Antibody Fv substitutions against a Clostridioides FMN-binding protein

Target, the FMN-binding protein or one domain of it: MVVKDIDINNVKNGIYTGSADNNLVKATVSVEVNNGKIQNINILKHDHLLGKPAEKITTSIIKQQSLDVDAITSATYSSNTIRKAVENALRKGE

Starting Fv, numbered sequentially along each chain, with its residues labelled VH or VL throughout: VH: QVQLVQSGSEVKKPGASVKVSCKASGYTFTDYVISWVRQAPGQGLEWMGWISPYSGDTKYGNNLQGRVTVTTDTSTATAYMEVRSLTSDDTAVYYCARSNPEEWFSGFDVWGQGTLVTVSS VL: DVVMTQSPLSLPVTLGQPASISCRSSQSLVDGDGNTYLNWFQQRPGQSPRRLIYKGSDRASGVPDRFSGSGSGTTFTLKISRVEAEDVGIYYCMQFLQYPFTFGQGTKVEIK

Predicted complex (target, then binder):
Amino acid sequence: MVVKDIDINNVKNGIYTGSADNNLVKATVSVEVNNGKIQNINILKHDHLLGKPAEKITTSIIKQQSLDVDAITSATYSSNTIRKAVENALRKGE
Amino acid sequence: QVQLVQSGSEVKKPGASVKVSCKASGYTFTDYVISWVRQAPGQGLEWMGWISPYSGDTKYGNNLQGRVTVTTDTSTATAYMEVRSLTSDDTAVYYCARSNPEEWFSGFDVWGQGTLVTVSS
Amino acid sequence: DVVMTQSPLSLPVTLGQPASISCRSSQSLVDGDGNTYLNWFQQRPGQSPRRLIYKGSDRASGVPDRFSGSGSGTTFTLKISRVEAEDVGIYYCMQFLQYPFTFGQGTKVEIK
Repeated sequence: MVVKDIDINNVKNGIYTGSADNNLVKATVSVEVNNGKIQNINILKHDHLLGKPAEKITTSIIKQQSLDVDAITSATYSSNTIRKAVENALRKGE
Repeated sequence: QVQLVQSGSEVKKPGASVKVSCKASGYTFTDYVISWVRQAPGQGLEWMGWISPYSGDTKYGNNLQGRVTVTTDTSTATAYMEVRSLTSDDTAVYYCARSNPEEWFSGFDVWGQGTLVTVSS
Repeated sequence: DVVMTQSPLSLPVTLGQPASISCRSSQSLVDGDGNTYLNWFQQRPGQSPRRLIYKGSDRASGVPDRFSGSGSGTTFTLKISRVEAEDVGIYYCMQFLQYPFTFGQGTKVEIK
């Protein structure tokens, strides 16, 4: 699954939910955007086998204000699924 | 039979705390977010905050000045809401309600029956 | 905070007649995909609220078709095509797009 970066400045204020599913991993997130910045990302569902460590990727996304962040070591499927769920949420605000 | 069943009414003095429970049944507790909403007598509804039983994450409304804590116990499928430093302005019916995170803002599809908390000096 | 303003606040109605309740938001409730973050709830006397309408216009399961929601952007309407005695209660609109989530003041529907 391909994750494309988004210019957060183009995302309207609001709280958007997004989901992604790659048949092995499912994730649902809530993304809060205010004044061109991601304020918060909450993981509301994450169906995975060993992907729990990838949930920390939300901290990297917030710190860098970008979806173009490194996957969490040994949790690439969950990392990319969470990144895609955040992308899907942010697109609702464009 | 999806249900949210709340604890019984409470009478408290100013300065005390109250903790209201909301027991879920008929669905997978960690699949839905729980919100708390209150209604003072004869008044409208006020959203107090939500908790995800999946992650433990919370978000609170602006008006309670850090006096509210929401928690869950996944082993008993129960959500809790505590209000500290009660005043008479906190007299209200307190409701829990659930939301589907995959359709997050389609609303609260199930509500608890409400818990009256009376704060009197 | 997004302010939700309902009108009227009190709505006496005659059985069998239509009723209309307006809700205005201080900011648009529509996202870039056209999703509307506006719900309507009904609270009958002595009961918990129940969801009537979500996404501005979609009826919740079990809600009679005499209830309809419409509107977009910042102005929304709940209509009851023919009021029945069981429709007495208070109706609230609520927005879910920005924190904190906020309700309108409520509209009390009562039989004349």

All structures and effects on binding described here come from computational prediction, not laboratory testing.

1. How does VL p.Gly32Ser change binding to the target?

Prediction: It sharply erodes binding. VL Gly32 makes a backbone hydrogen bond with target Lys92, whereas the serine variant cannot be placed reliably. That contact alone does not explain the loss. The starting design remains the running best.

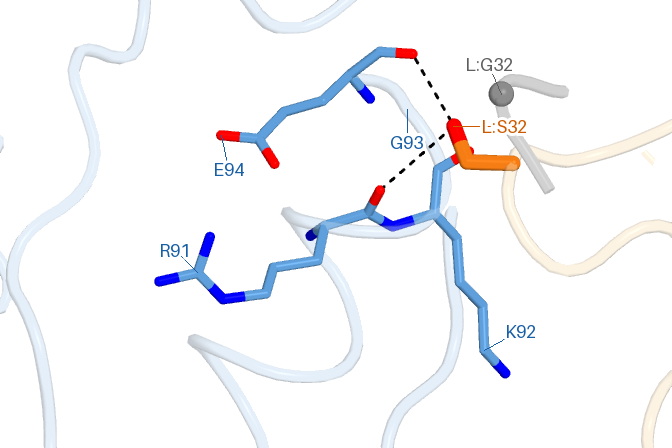
VL p.Gly32Ser near target Arg91 to Glu94, with the old side chain gray, the new one orange and target residues blue. Each close-up shows one of several predicted models, with close polar atoms joined by dashes; the text follows the consensus of the predictions, so the two can differ.

2. After VH p.Asp57Gly/p.Pro101Ile and VL p.Asn35Ser, does the Fv bind more or less avidly?

Prediction: Far less avidly, it seems, with no dependable binding mode. Beforehand, VH Asp57 hydrogen-bonds to target Asn42, VH Pro101 rests on target Leu44, and VL Asn35 grazes target Lys92. Losing the aspartate's hydrogen bond may contribute.

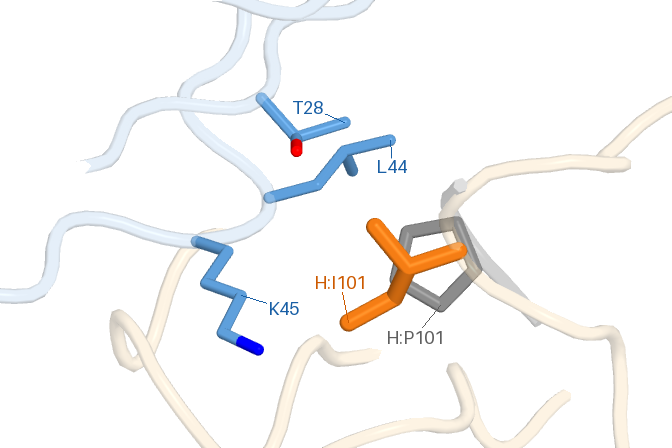
VH p.Pro101Ile beside target Thr28, Leu44 and Lys45.

3. Is binding enhanced by VH p.Trp104Pro with VL p.Leu97Arg/p.Tyr99Phe?

Prediction: No, greatly diminished, and the complex becomes uncertain. Originally VH Trp104 covers target Thr17, VL Leu97 meets target Gly14 and Tyr16, and VL Tyr99 lies against target Ile15 and Glu32. Removing a broad ring and adding charge could both spoil this packing.

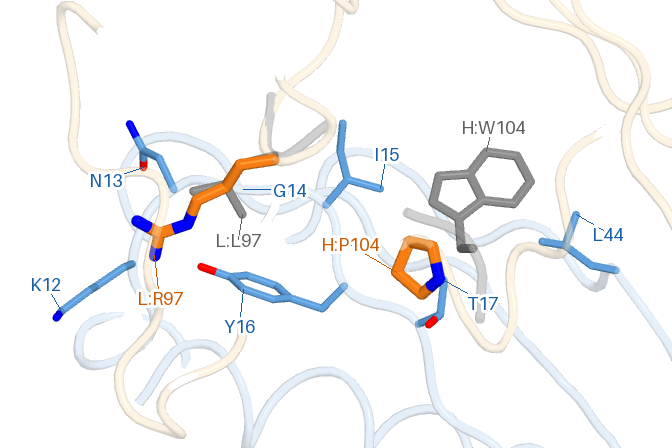
VL p.Leu97Arg and VH p.Trp104Pro, overlaid on the earlier pose, near target Gly14 to Thr17.

4. Briefly, what does VH p.Thr30Asp do to binding?

Prediction: It leaves binding about as is. Both side chains only brush target Leu44, so this position probably contributes little. The substitution is not kept.

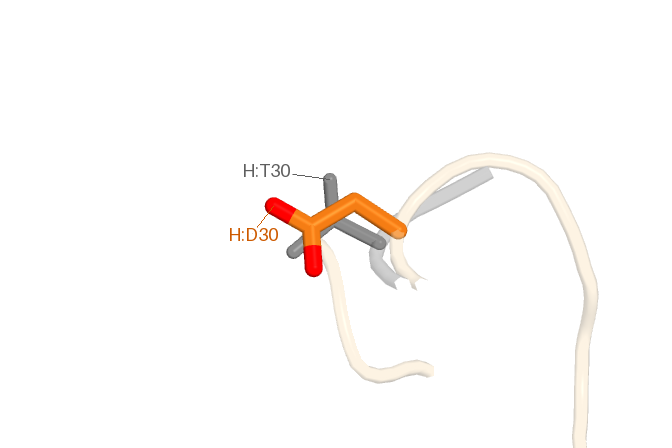
VH p.Thr30Asp, with no target residue close enough to draw.

5. Does VL p.Tyr37Arg make binding tighter or looser?

Prediction: Much looser, apparently, with no credible placement. VL Tyr37 lightly touches target Ile15, Tyr16 and Lys92. Its ring may support neighbouring loops, or arginine may be repelled by the lysine.

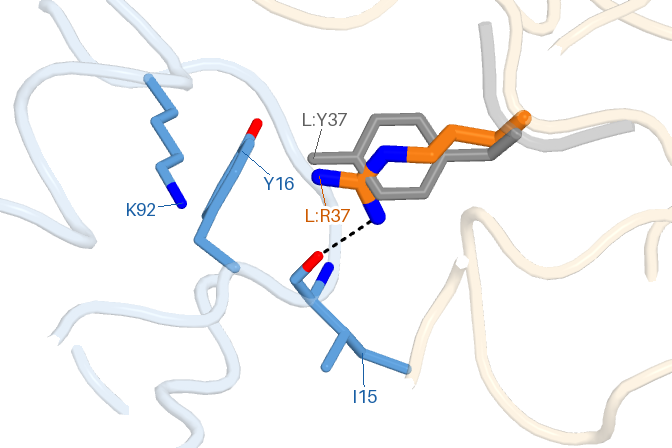
VL p.Tyr37Arg near target Ile15, Tyr16 and Lys92.

6. Is binding strengthened by VH p.Lys59Trp/p.Glu102Tyr with VL p.Asp31Glu?

Prediction: No, essentially unaltered. The Fv shifts, and salt bridges to target Glu32 and Lys45 disappear. Instead, VH Trp59 meets target Ile15, while VH Tyr102 lies along target Lys26 to Thr28 and hydrogen-bonds to His46 and Asp47. VL Glu31 keeps target Lys92 but loses Tyr16. Gains and losses may cancel, and the running best stands.

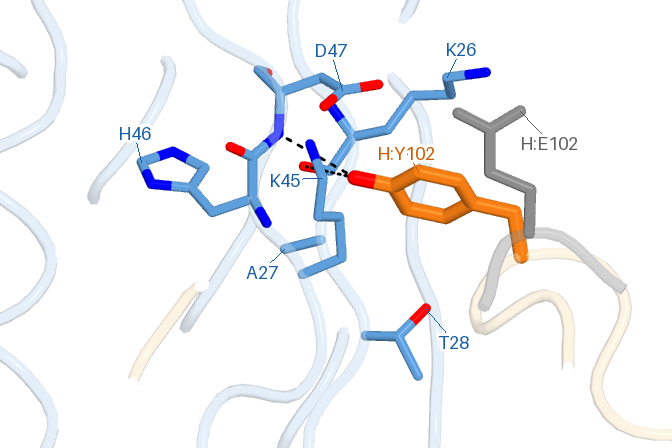
VH p.Glu102Tyr near target Lys26, Thr28, Lys45 and Asp47, with the old binder overlaid on the new pose.

7. How does VL p.Asn35Leu/p.Tyr99His/p.Phe101Tyr affect binding?

Prediction: It severely erodes binding, leaving no trustworthy complex. VL Asn35 and VL Phe101 only skim target Lys92 and Ile15, respectively. VL Tyr99 makes fuller contact, with target Ile15 and Glu32, which a smaller, more polar histidine may not reproduce.

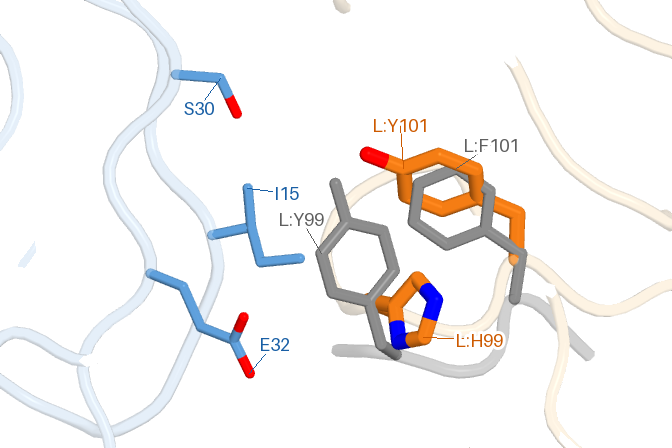
VL p.Tyr99His/p.Phe101Tyr beside target Ile15, Ser30 and Glu32.

8. After VH p.Tyr54Ser and VL p.Leu97Ala/p.Tyr99Asn, is the target held more or less avidly?

Prediction: Much less avidly, it appears, and the Fv's position is unresolved. VH Tyr54 normally spans target Ile43 to His46 and hydrogen-bonds to Glu55, while the VL residues cover target Gly14 to Tyr16. Smaller side chains probably strip packing from both patches.

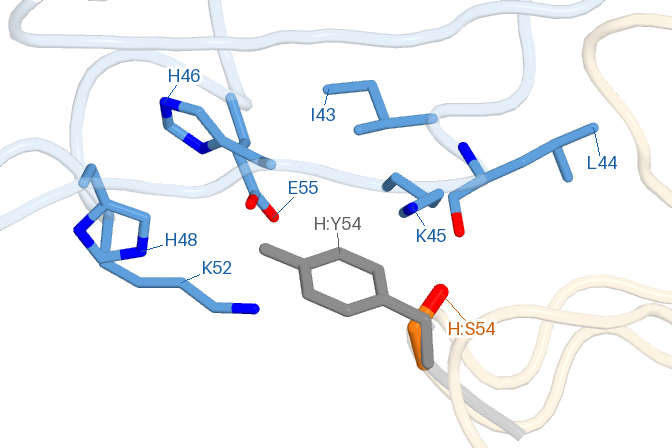
VH p.Tyr54Ser, overlaid on the earlier pose, near target Ile43 to His46 and Glu55.

9. Does VH p.Ser52Arg/p.Ser55Gly with VL p.Tyr99Ser enhance binding?

Prediction: No, it falls steeply, and no convincing arrangement emerges. Both VH serines just reach target Ile43. Arginine may crowd that spot, while VL Ser99 lacks the ring that lies against target Ile15.

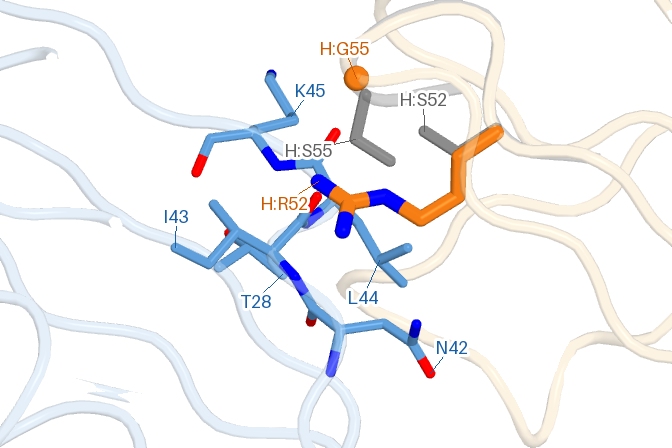
VH p.Ser52Arg/p.Ser55Gly, overlaid on the earlier pose, near target Asn42 to Lys45.

10. What happens to binding with VH p.Ser52Val and VL p.Gly32Glu/p.Leu97Tyr?

Prediction: It erodes badly, and the new contacts cannot be trusted. VL Gly32 and VL Leu97 form backbone hydrogen bonds with target Lys92 and Ile15, and VH Ser52 skims target Leu44. Bulkier replacements might hinder these close approaches.

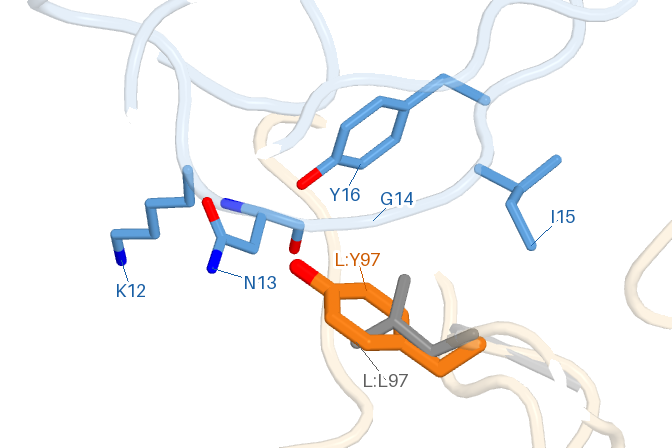
VL p.Leu97Tyr, overlaid on the earlier pose, near target Lys12 to Tyr16.

11. After VH p.Pro101Val, does the Fv bind more or less avidly?

Prediction: More avidly, it seems. Valine, like proline, sits against target Leu44, while VH Val33 loses its packing there and VH Tyr54 its packing against target Glu55. The contacts do not explain the gain, though a compact, less constrained residue may suit the loop. This becomes the running best.

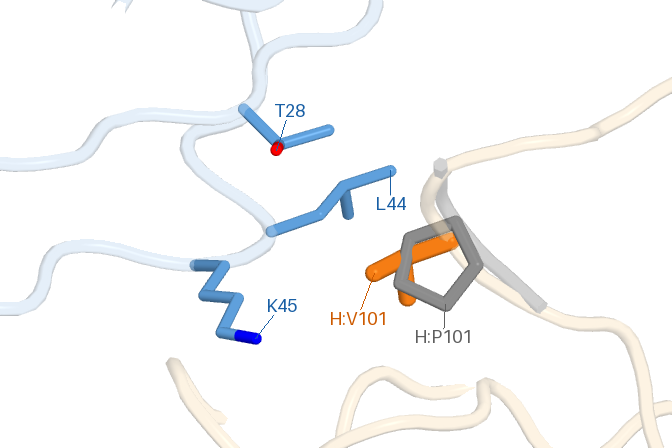
VH p.Pro101Val beside target Thr28, Leu44 and Lys45.

12. Is binding enhanced by the VL p.Asp33Trp variant?

Prediction: No, essentially unaltered. Tryptophan retains the aspartate's contact with target Lys92, also leans on Arg91 and hydrogen-bonds to its backbone. The added contact brings no evident benefit, and the substitution is dropped.

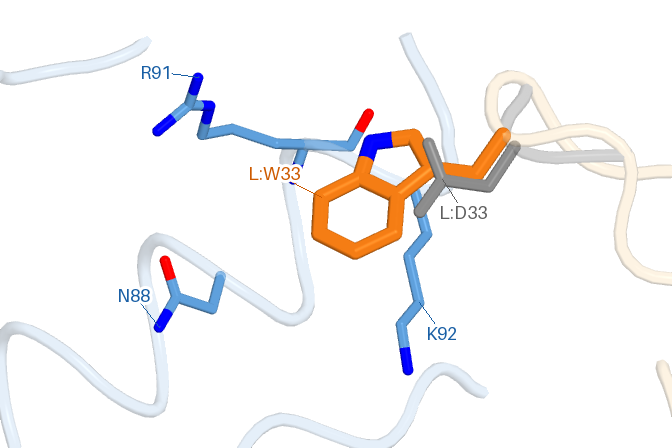
VL p.Asp33Trp near target Asn88, Arg91 and Lys92.

13. In short, how does VH p.Ser52Ala with VL p.Asp31Glu/p.Gln98Leu change binding?

Prediction: It erodes binding. VH Ala52 gains packing against target Leu44, as does VL Leu98 against target Asn13 and Gly14. However, VL Glu31 loses target Lys92, and VH Glu102 loses its salt bridge to target Lys45. These losses may outweigh the gains.

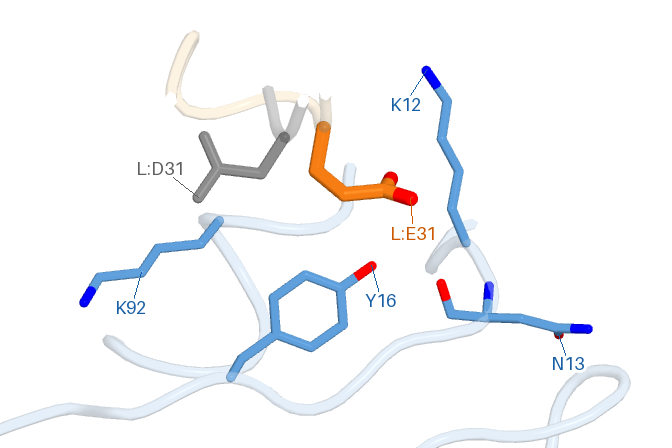
VL p.Asp31Glu near target Tyr16 and Lys92.

14. With VH p.Glu102Asp and VL p.Asp33Tyr/p.Gln98Thr, is binding tighter or looser?

Prediction: Apparently neither. The shorter VH Asp102 still pairs with target Lys26 and Lys45 and hydrogen-bonds to Thr28, suggesting either acid can serve. VL Tyr33 adds contact with target Arg91, and VL Thr98 remains peripheral. The running best is unchanged.

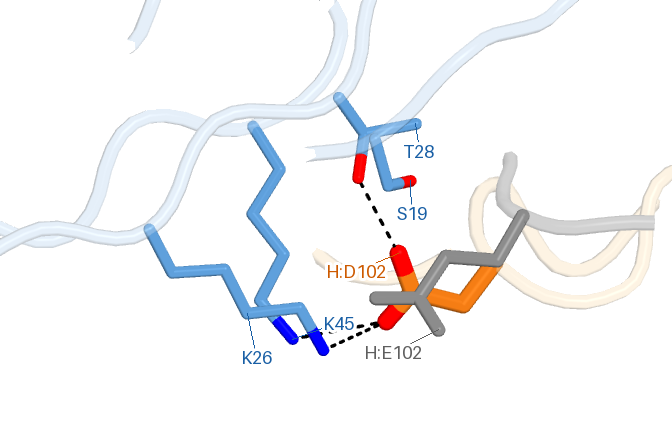
VH p.Glu102Asp beside target Lys26, Thr28 and Lys45.

15. Is binding improved by VL p.Gly32Ser/p.Asp33Tyr/p.Leu97Met?

Prediction: Yes, improved. VL Ser32 preserves the backbone bond to target Lys92 and adds hydrogen bonds to the Arg91 and Lys92 backbone, while VL Tyr33 lies against both residues. VL Met97 keeps the backbone bond to target Ile15, its packing moving from Gly14 to Tyr16. VH Glu102 trades its salt bridge with target Lys45 for a hydrogen bond to Thr17. Since the serine alone fares badly in round 1, its effect seems to depend on context. All three substitutions enter the running best.

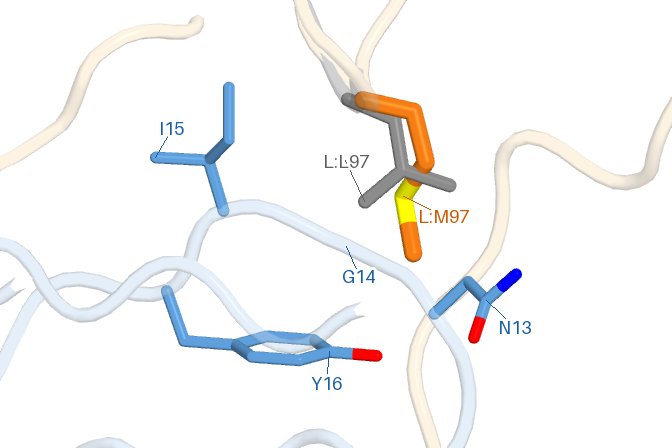
VL p.Leu97Met beside target Asn13 to Tyr16.

16. How does VH p.Tyr54Arg with VL p.Tyr33Lys/p.Asn35Asp alter binding?

Prediction: It weakens binding. VH Arg54 forms a salt bridge with target Asp47 but gives up the tyrosine's contacts with target Ile43, Leu44, His46 and Glu55. VL Lys33 loses target Arg91 and puts positive charge beside Lys92, while VL Asp35 makes no lasting contact. Reduced aromatic packing is a plausible cause.

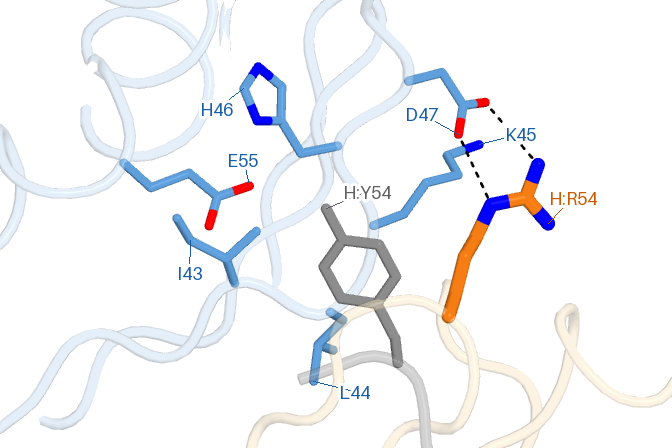
VH p.Tyr54Arg near target Ile43 to Asp47 and Glu55.

17. After VH p.Ser55Gly/p.Phe105Val and VL p.Asp31Glu, does the Fv bind more or less avidly?

Prediction: More avidly, it appears. VH Gly55 gives up a faint contact with target Ile43, neither residue at VH 105 steadily touches the target, and VL Glu31 meets target Lys92 as aspartate does. VL Ser32 gains packing on that lysine, but hydrogen bonds to target Thr17, Ser30 and Arg91 vanish. The contacts leave the improvement unexplained. These substitutions are kept.

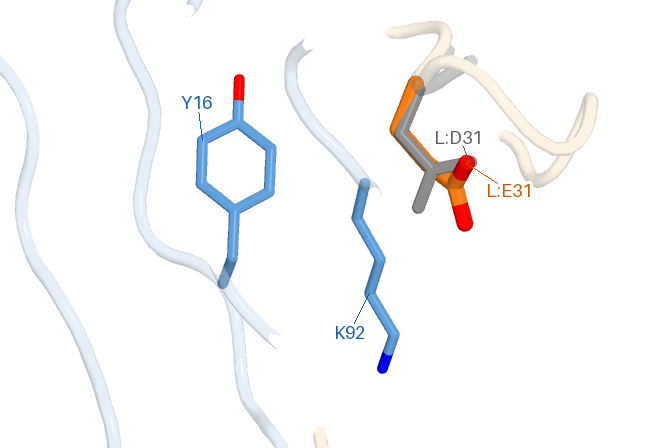
VL p.Asp31Glu beside target Tyr16 and Lys92.

The best design overall combines VH p.Ser55Gly/p.Pro101Val/p.Phe105Val with VL p.Asp31Glu/p.Gly32Ser/p.Asp33Tyr/p.Leu97Met. It is predicted to bind far better than the start, through a confidently modelled interface.

Its sequence: VH: QVQLVQSGSEVKKPGASVKVSCKASGYTFTDYVISWVRQAPGQGLEWMGWISPYGGDTKYGNNLQGRVTVTTDTSTATAYMEVRSLTSDDTAVYYCARSNVEEWVSGFDVWGQGTLVTVSS VL: DVVMTQSPLSLPVTLGQPASISCRSSQSLVESYGNTYLNWFQQRPGQSPRRLIYKGSDRASGVPDRFSGSGSGTTFTLKISRVEAEDVGIYYCMQFMQYPFTFGQGTKVEIK

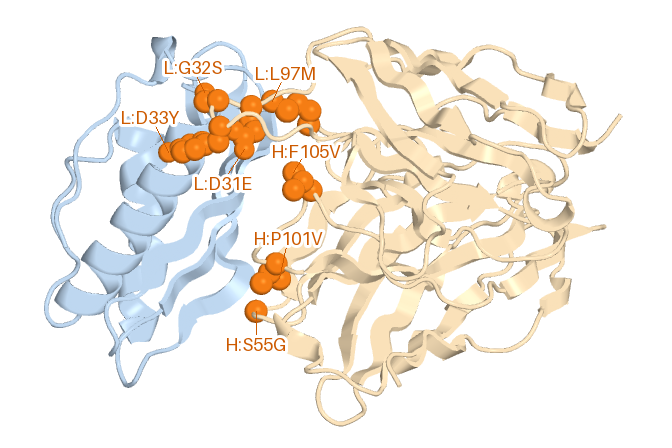
The final complex, with the target pale blue, the binder pale orange and side chains that differ from the start as orange spheres.

What does this target want from a binder?

Along target Asn42 to His46, the predictions favor aromatic packing from VH Trp50 and VH Tyr54, a hydrogen bond from VH Asp57, and compact, nonpolar VH Val101, the only improvement isolated by a single substitution. The best model also pairs VH Asp31 and VH Glu102 with target Lys45, and VH Lys59 with target Glu32, although a variant with aromatics at VH 59 and 102 fares about as well as its parent.

Along target Gly14 to Thr17, they favor a flexible hydrophobic residue at VL 97, its backbone bonded to target Ile15, together with the rings of VL Tyr99 and VH Trp104. Around target Lys92, they favor an acid, a small hydrogen-bond donor and an aromatic in combination at VL 31 to 33.

The predictions argue against VL Arg37 and against adding VL Ser32 alone to the starting design. Replacing VH Tyr54 or VL Tyr99 also looks risky, though that evidence comes only from combined substitutions.